# Antibody Fv variants against a *Pseudomonas* Cache domain-containing protein

The target is a Cache domain-containing protein from *Pseudomonas*.

Target sequence: MQGDVQAAECFMFDTLQRDQRFELFYLVDRTGTQISENIGLEKDSASPNCKGRNWVQRPWFREVAEHLTSHITPAYRSSATDAFCITVSVPIFAANGQLHRVLAADVRLSALV

Starting Fv, numbered sequentially along each chain: VH: QVQLQESGPGLVKPSETLSLTCTVSGFSIDKDSLHWVRQAPGKGLEWLGVIQPGGSAQYNTPFTSRLTISVDTSKNQFSLKLSSVTAADTAVYYCAREINTAFQHWGQGTLVTVSS VL: EIVLTQSPDFQSVTPKEKVTITCRASQSVFFYLHWYQQKPDQSPKLLIKHFKIDLEGIPSRFSGSGSGTDFTLTINSLEAEDAATYYCQQTSNDPLTFGQGTKLEIK

In silico complex, binder last:
């Protein structure tokens, strides 16, 4: 499964390069555990690693997992970038139709105006 | 402040075990992948291995039979043991902290000389 | 094992010159390529991660470019303190590997 996550990270990196509205991408499994690196801008060199952390209680995960549809958060202060942002999240389904993963992206609030 | 500091004997006799400790501060040792890298005098960098969150270790192929990396979270330390050393194991040994796959923080390094 | 081959092995350079160091991977490492600077008697210092991402505290004269198997570190106007050995590293596949190094000296 390492290659599967690495392929997703490549997609996230390429998407970040093509679309300047996105600041950060991350991928979690169906339990809310982050399985990817943070892909994008992190300004604080002492920033904690997020891979392996669980985000089950965050709205961007919980709403997608409960409703199986995309979600957009209200503005909040990102723990990864220390800037105000929104998070957009989408479900990724397995071939059998079950929730497999959630892909999330932070968009810096200044990029939306 | 993130800091890593290697410690251990600077001189080891051939056939004995090289034992080093990296003491860390400024981050939770149990949440990061932590690496050992060495550099023989005048040579390049050689990756030795990693200990991952949860305590599993991976070693570079030439070292799989001789190298053990372990962690003691209560002391904020992780360690290297390299058995059956020879003069070819003379090097500066570094510990390093991985962030987003890159080695963001490094110790100062400690020279270990293998000599009779 | 992915072999990283740097070029040149050594270069004597004049301050203010543009310096280019290359790193070629024996197979694609995607974006998992990093650059380090090591000054004499010091530990390596991360300069560029993910082949092109600039880091806080690193002078803007350092930049990275490339794709997949071919990567370049550029120093746009060399300073005397840039005399060091430079290493590329891949973290795409185990075992993790470094290039053999490129030593820059001031003329």

All structures and binding effects are computed predictions, not experimental measurements.

## 1. Heavy-chain Q104F

Q104F replaces a CDR-H3 glutamine that rests against target S45. Its predicted consequence is strengthened binding, and the mutant becomes the parent sequence. The phenylalanine makes no lasting target contact, so the contacts leave the gain unexplained.

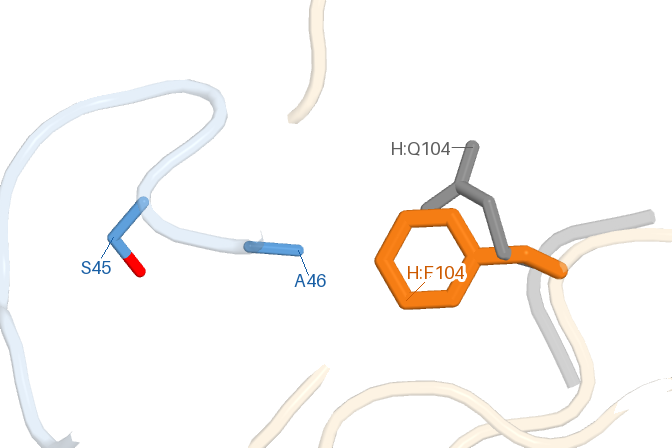
Heavy-chain Q104F, with the old side chain gray, the new one orange, and target S45 and A46 blue. Dashes in these pictures mark polar contacts in a single prediction; the text counts only contacts that most of the models share.

## 2. Heavy-chain I99T, light-chain F31Y and E56K

Heavy-chain I99 grazes target S47 and N49. Light-chain F31 lies against target E9, C10, F13 and I39, and light-chain E56 sits near the like-charged target D44. As a result of these substitutions, predicted affinity falls sharply. No reliable pose emerges; the added hydroxyl may fit poorly where phenylalanine nestles, but its effect is not isolated.

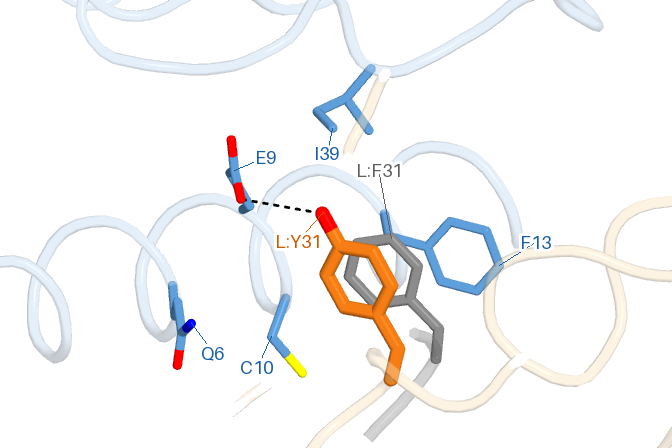
Light-chain F31Y with target E9, C10, F13 and I39.

## 3. Light-chain Y32H

Y32, in CDR-L1, leans on target Q6 and hydrogen-bonds to target E9. Incorporating Y32H is expected to reduce affinity greatly. The binding geometry is uncertain, but the shorter histidine plausibly cannot reproduce both contacts.

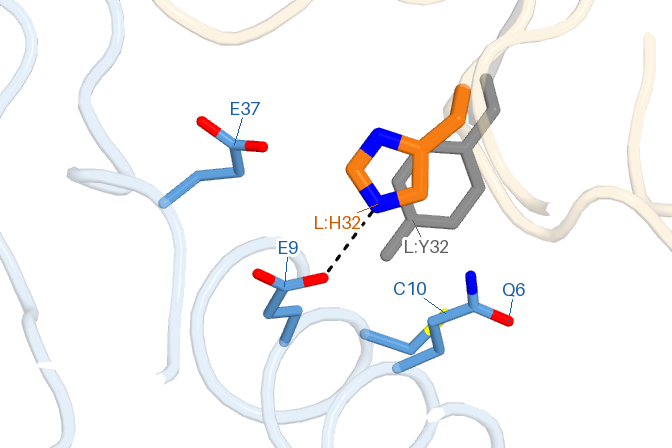
Light-chain Y32H with target Q6, E9, C10 and E37.

## 4. Light-chain Y32R and E56T

This mutant replaces the same tyrosine and the CDR-L2 glutamate near target D44. It is predicted to associate less readily than the parent sequence. Arginine keeps the packing against target Q6 and forms a salt bridge with E9, while threonine engages target D44 and S45. Packing against target E37 passes from heavy-chain T101 to N100, and light-chain S92 loses its backbone bond to target Q6. These rearrangements may outweigh the charge pairing.

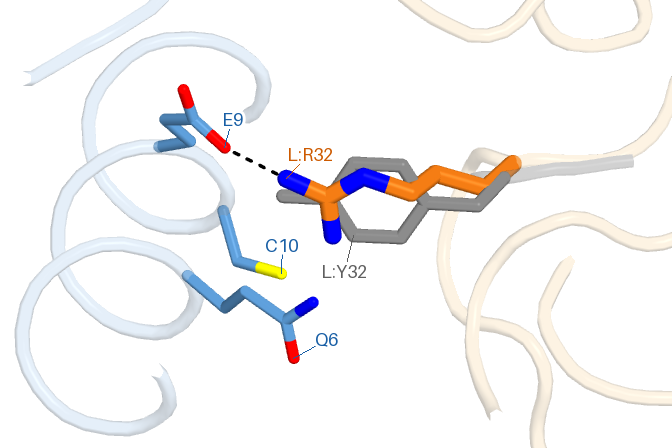
Light-chain Y32R with target Q6, E9 and C10.

## 5. Heavy-chain N100M

In the parent sequence, N100 of CDR-H3 hydrogen-bonds to target E37 and the backbone of target N38. In sum, N100M is a large predicted setback. No dependable complex is obtained, perhaps because methionine lacks the amide's hydrogen-bond donor.

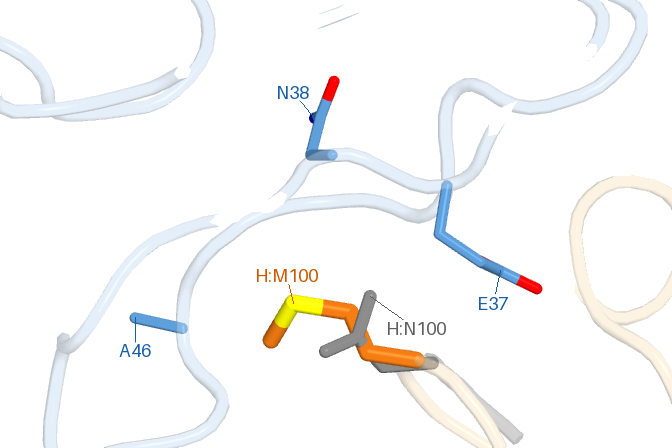
Heavy-chain N100M with target E37, N38 and A46.

## 6. Heavy-chain K31S and N100E

K31, in CDR-H1, only brushes target N49, whereas heavy-chain N100 bonds to target E37 and N38. In this mutant, the modelled hold on the target is far weaker. Serine remains peripheral, glutamate merely rests against target N38, and light-chain I53 loses target L41. Lost hydrogen bonds and repulsion from target E37 are likely causes, though the substitutions are not separated.

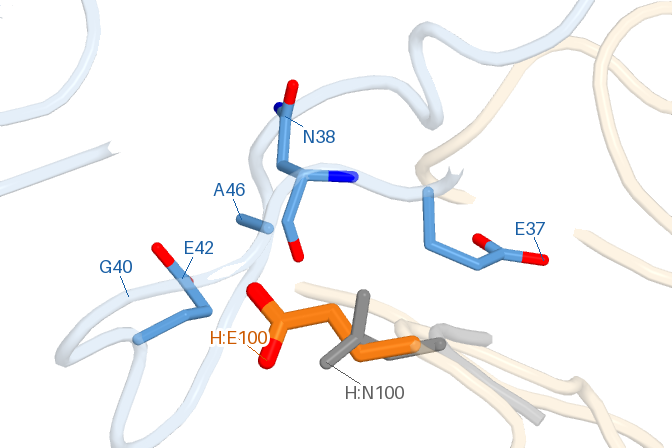
Heavy-chain N100E with target E37, N38 and E42.

## 7. Heavy-chain D32Q

D32, in CDR-H1, hydrogen-bonds to target N49. The computed consequence of D32Q is greatly weakened binding. Glutamine scarcely contacts that residue, heavy-chain E98 loses its backbone bond to it, and light-chain F31 leaves target I39. The longer side chain may disturb how the Fv sits.

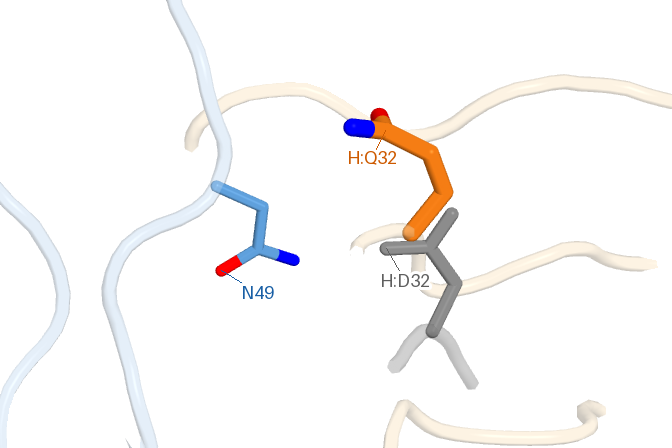
Heavy-chain D32Q with target N49.

## 8. Light-chain I53V, E56S and S92N

In CDR-L2, I53 contacts target L41 and E56 lies near target D44; in CDR-L3, S92 hydrogen-bonds to target Q6. As a result of the three substitutions, predicted affinity increases, and all enter the parent sequence. Valine and asparagine preserve the old contacts, while serine skims target K43, D44 and S45. Light-chain K52 gains packing against target Q17, and heavy-chain E98 loses its bond to target N49. Relief of charge repulsion is a plausible but unisolated contributor.

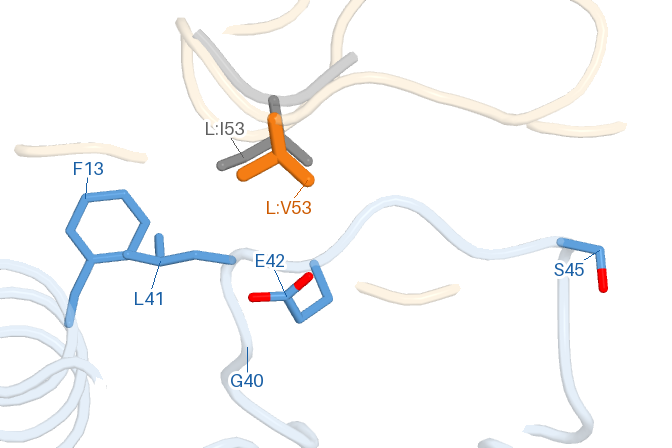
Light-chain I53V with target F13, G40 and L41.

## 9. Heavy-chain F104E and light-chain D54L

Heavy-chain F104 now rests on target A46, and light-chain D54 on target K43. Incorporating both substitutions is predicted to reduce affinity severely. The Fv cannot be placed reliably. Adding an acid near a mostly acidic loop, or removing one beside its lysine, could each be costly.

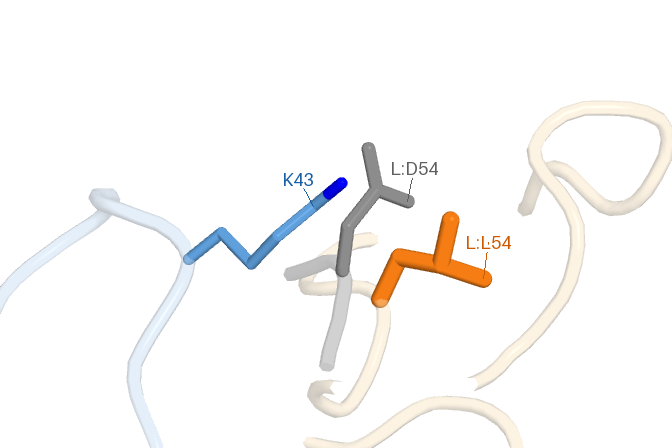
Light-chain D54L, overlaid on the parent pose, with target K43.

## 10. Heavy-chain D32A and T101H, light-chain K52Q

Heavy-chain D32 now only grazes target N49, and heavy-chain T101 abuts target E37. Light-chain K52 bonds to target Q17 and lies against both it and target L41. The mutant is predicted to associate far less readily than the parent sequence. Histidine adds a hydrogen bond to target E9 and glutamine keeps the one to Q17, but the pose shifts. Heavy-chain N100 trades target E37 for E42, and light-chain N92 loses its backbone bond to target Q6. The new contacts apparently fail to compensate.

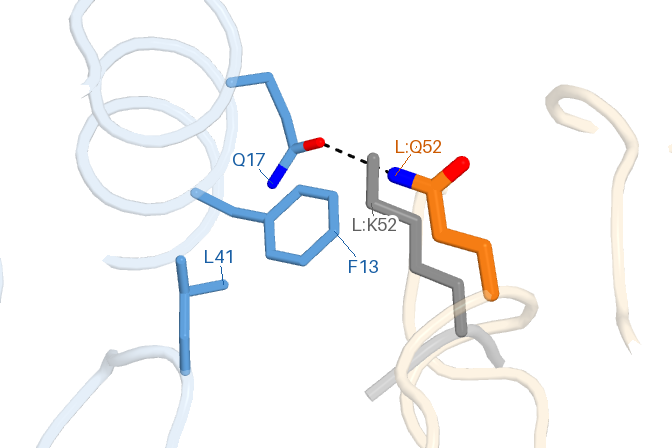
Light-chain K52Q with target F13, Q17 and L41.

## 11. Heavy-chain N100S

N100S shortens the residue that bonds to target E37 and N38. Overall, it is a predicted setback. Serine makes a backbone hydrogen bond with target E37, but the bond to N38 disappears, as does the packing of heavy-chain T101. A small polar residue seems only a partial substitute for the amide.

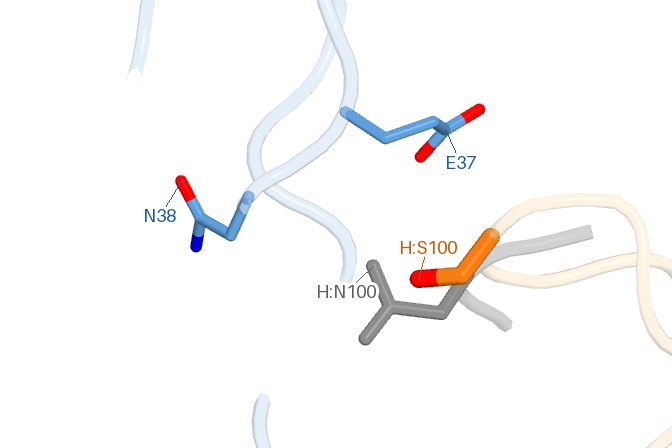
Heavy-chain N100S with target E37 and N38.

## 12. Light-chain Y32S

Y32S removes the phenol ring that contacts target Q6 and E9. In this mutant, the predicted hold on the target is much weaker. No convincing pose is found, suggesting that the hydroxyl needs the ring for reach and packing.

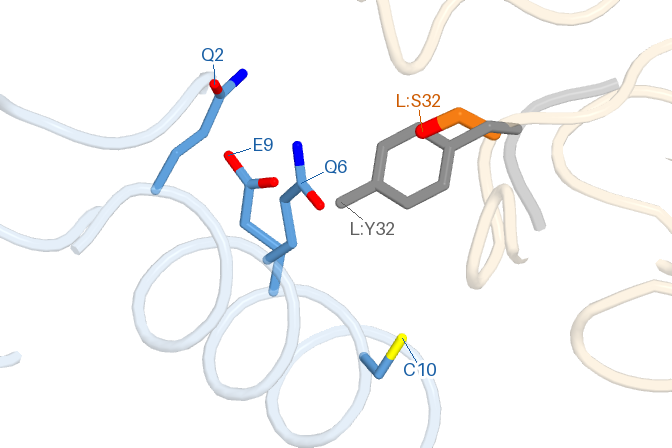
Light-chain Y32S with target Q2, Q6, E9 and C10.

## 13. Heavy-chain D32T, light-chain F30S and L55Y

Light-chain F30 covers target Q2 and C10. Heavy-chain D32 lightly contacts target N49, as light-chain L55 does target K43 and D44. The predicted consequence of replacing all three is greatly weakened binding. Lost aromatic packing may contribute, but without a trustworthy structure the cause remains open.

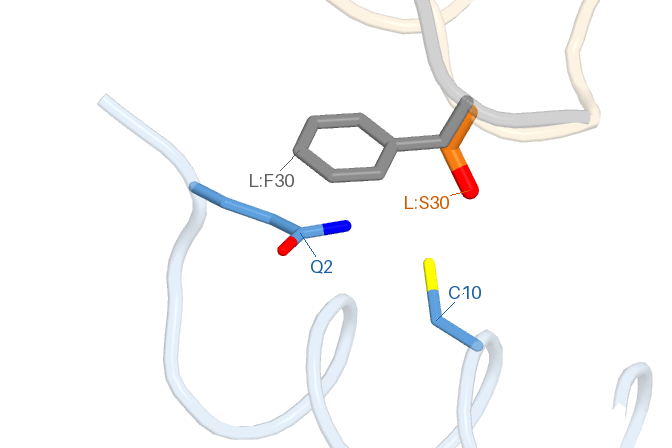
Light-chain F30S, overlaid on the parent pose, with target Q2 and C10.

## 14. Heavy-chain N100E and light-chain F30R

Charged residues replace the asparagine bonded to target E37 and N38 and the phenylalanine against target Q2 and C10. As a result, computed affinity drops steeply. The bound arrangement is unresolved; glutamate may again be repelled by target E37, and the arginine's share is unknown.

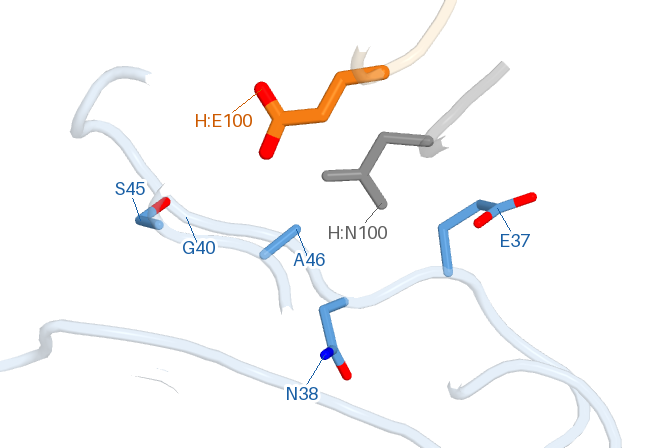
Heavy-chain N100E with target E37, N38 and G40.

## 15. Heavy-chain I99L and light-chain L55I

Heavy-chain I99, in CDR-H3, skims target A46 and S47, while light-chain L55, in CDR-L2, skims target K43 and D44. Incorporating both substitutions is expected to boost affinity, and the mutant becomes the parent sequence. Leucine settles against target A46, whereas isoleucine stays marginal. Heavy-chain F104 and light-chain K49 gain packing against target D44, and heavy-chain K31 gains a backbone bond to target N49. Both swaps conserve size and hydrophobicity, so a better shape fit is the likely reason.

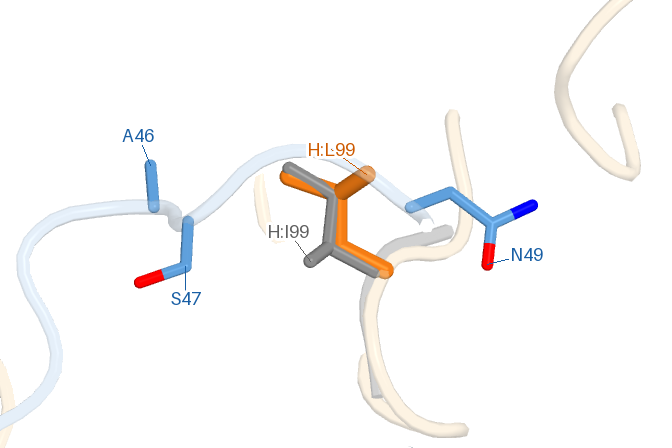
Heavy-chain I99L with target A46, S47 and N49.

## 16. Heavy-chain S33D

S33, in CDR-H1, has no persistent target contact. The S33D mutant is predicted to associate about as readily as the parent sequence, which is retained. Aspartate is likewise unengaged, which probably explains the indifference.

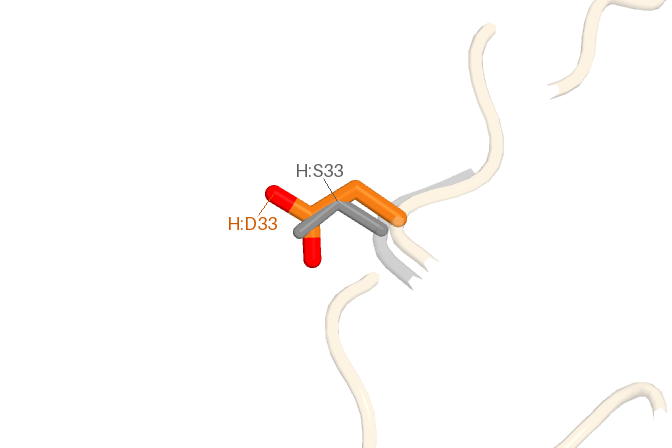
Heavy-chain S33D, with no target residue near enough to draw.

## 17. Heavy-chain N100R, light-chain Y32W and K49R

Heavy-chain N100 bonds to target E37 and N38, and light-chain Y32 contacts target Q6 and E9. Light-chain K49, a framework residue, forms a salt bridge with target D44. Together, the substitutions amount to a large predicted setback. No credible pose results. The bulkier residues may crowd closely fitted polar sites, though their effects cannot be separated.

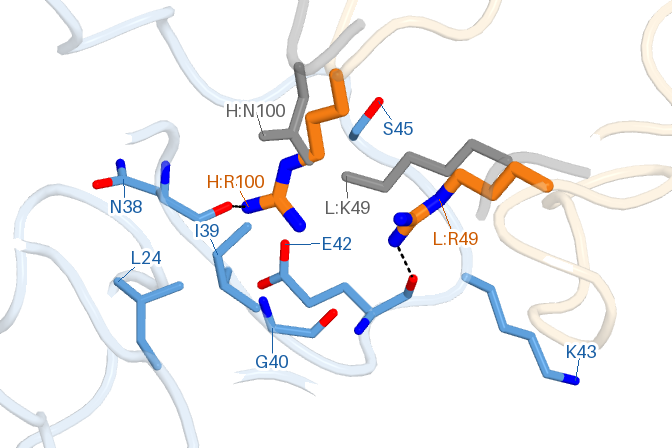
Heavy-chain N100R and light-chain K49R with target N38, G40, E42 and K43.

## The best design and the target's preferences

Mutant 15 is the best design, predicted to bind far better than the start. It carries heavy-chain I99L and Q104F and light-chain I53V, L55I, E56S and S92N.

Final sequence: VH: QVQLQESGPGLVKPSETLSLTCTVSGFSIDKDSLHWVRQAPGKGLEWLGVIQPGGSAQYNTPFTSRLTISVDTSKNQFSLKLSSVTAADTAVYYCARELNTAFFHWGQGTLVTVSS VL: EIVLTQSPDFQSVTPKEKVTITCRASQSVFFYLHWYQQKPDQSPKLLIKHFKVDISGIPSRFSGSGSGTDFTLTINSLEAEDAATYYCQQTNNDPLTFGQGTKLEIK

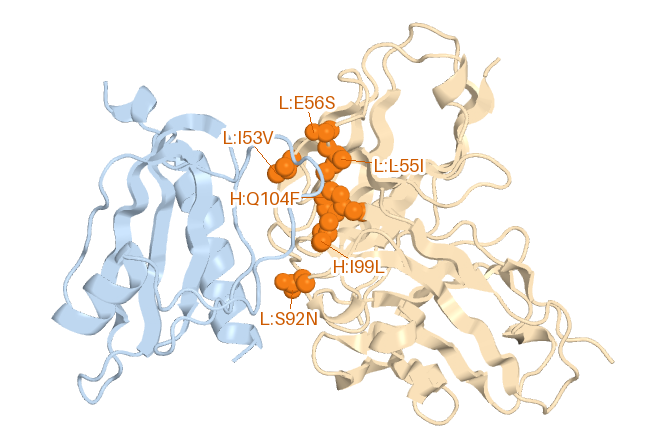
The final complex, with the target pale blue, the binder pale orange and side chains that differ from the start as orange spheres.

Against the helical target surface from Q6 to Q17, the predictions favor light-chain aromatics: F30, F31, F51 and especially Y32, whose ring packs while its hydroxyl can reach target E9. Light-chain K52 adds a hydrogen bond to target Q17. At target E37 and N38, they favor the short, neutral amide of heavy-chain N100. Single substitutions support the tyrosine and asparagine directly; the other assignments rest on contacts or combined mutants.

Along the target loop from L41 to N49, the favored design offers hydrophobic heavy-chain L99 and F104 and light-chain V53. It meets target D44 with positive light-chain K49 and small, neutral S56, and keeps light-chain D54 beside target K43. The predictions argue against replacing light-chain Y32 or heavy-chain N100, lengthening heavy-chain D32 to glutamine, or pointing additional acidic side chains at target E37 or D44.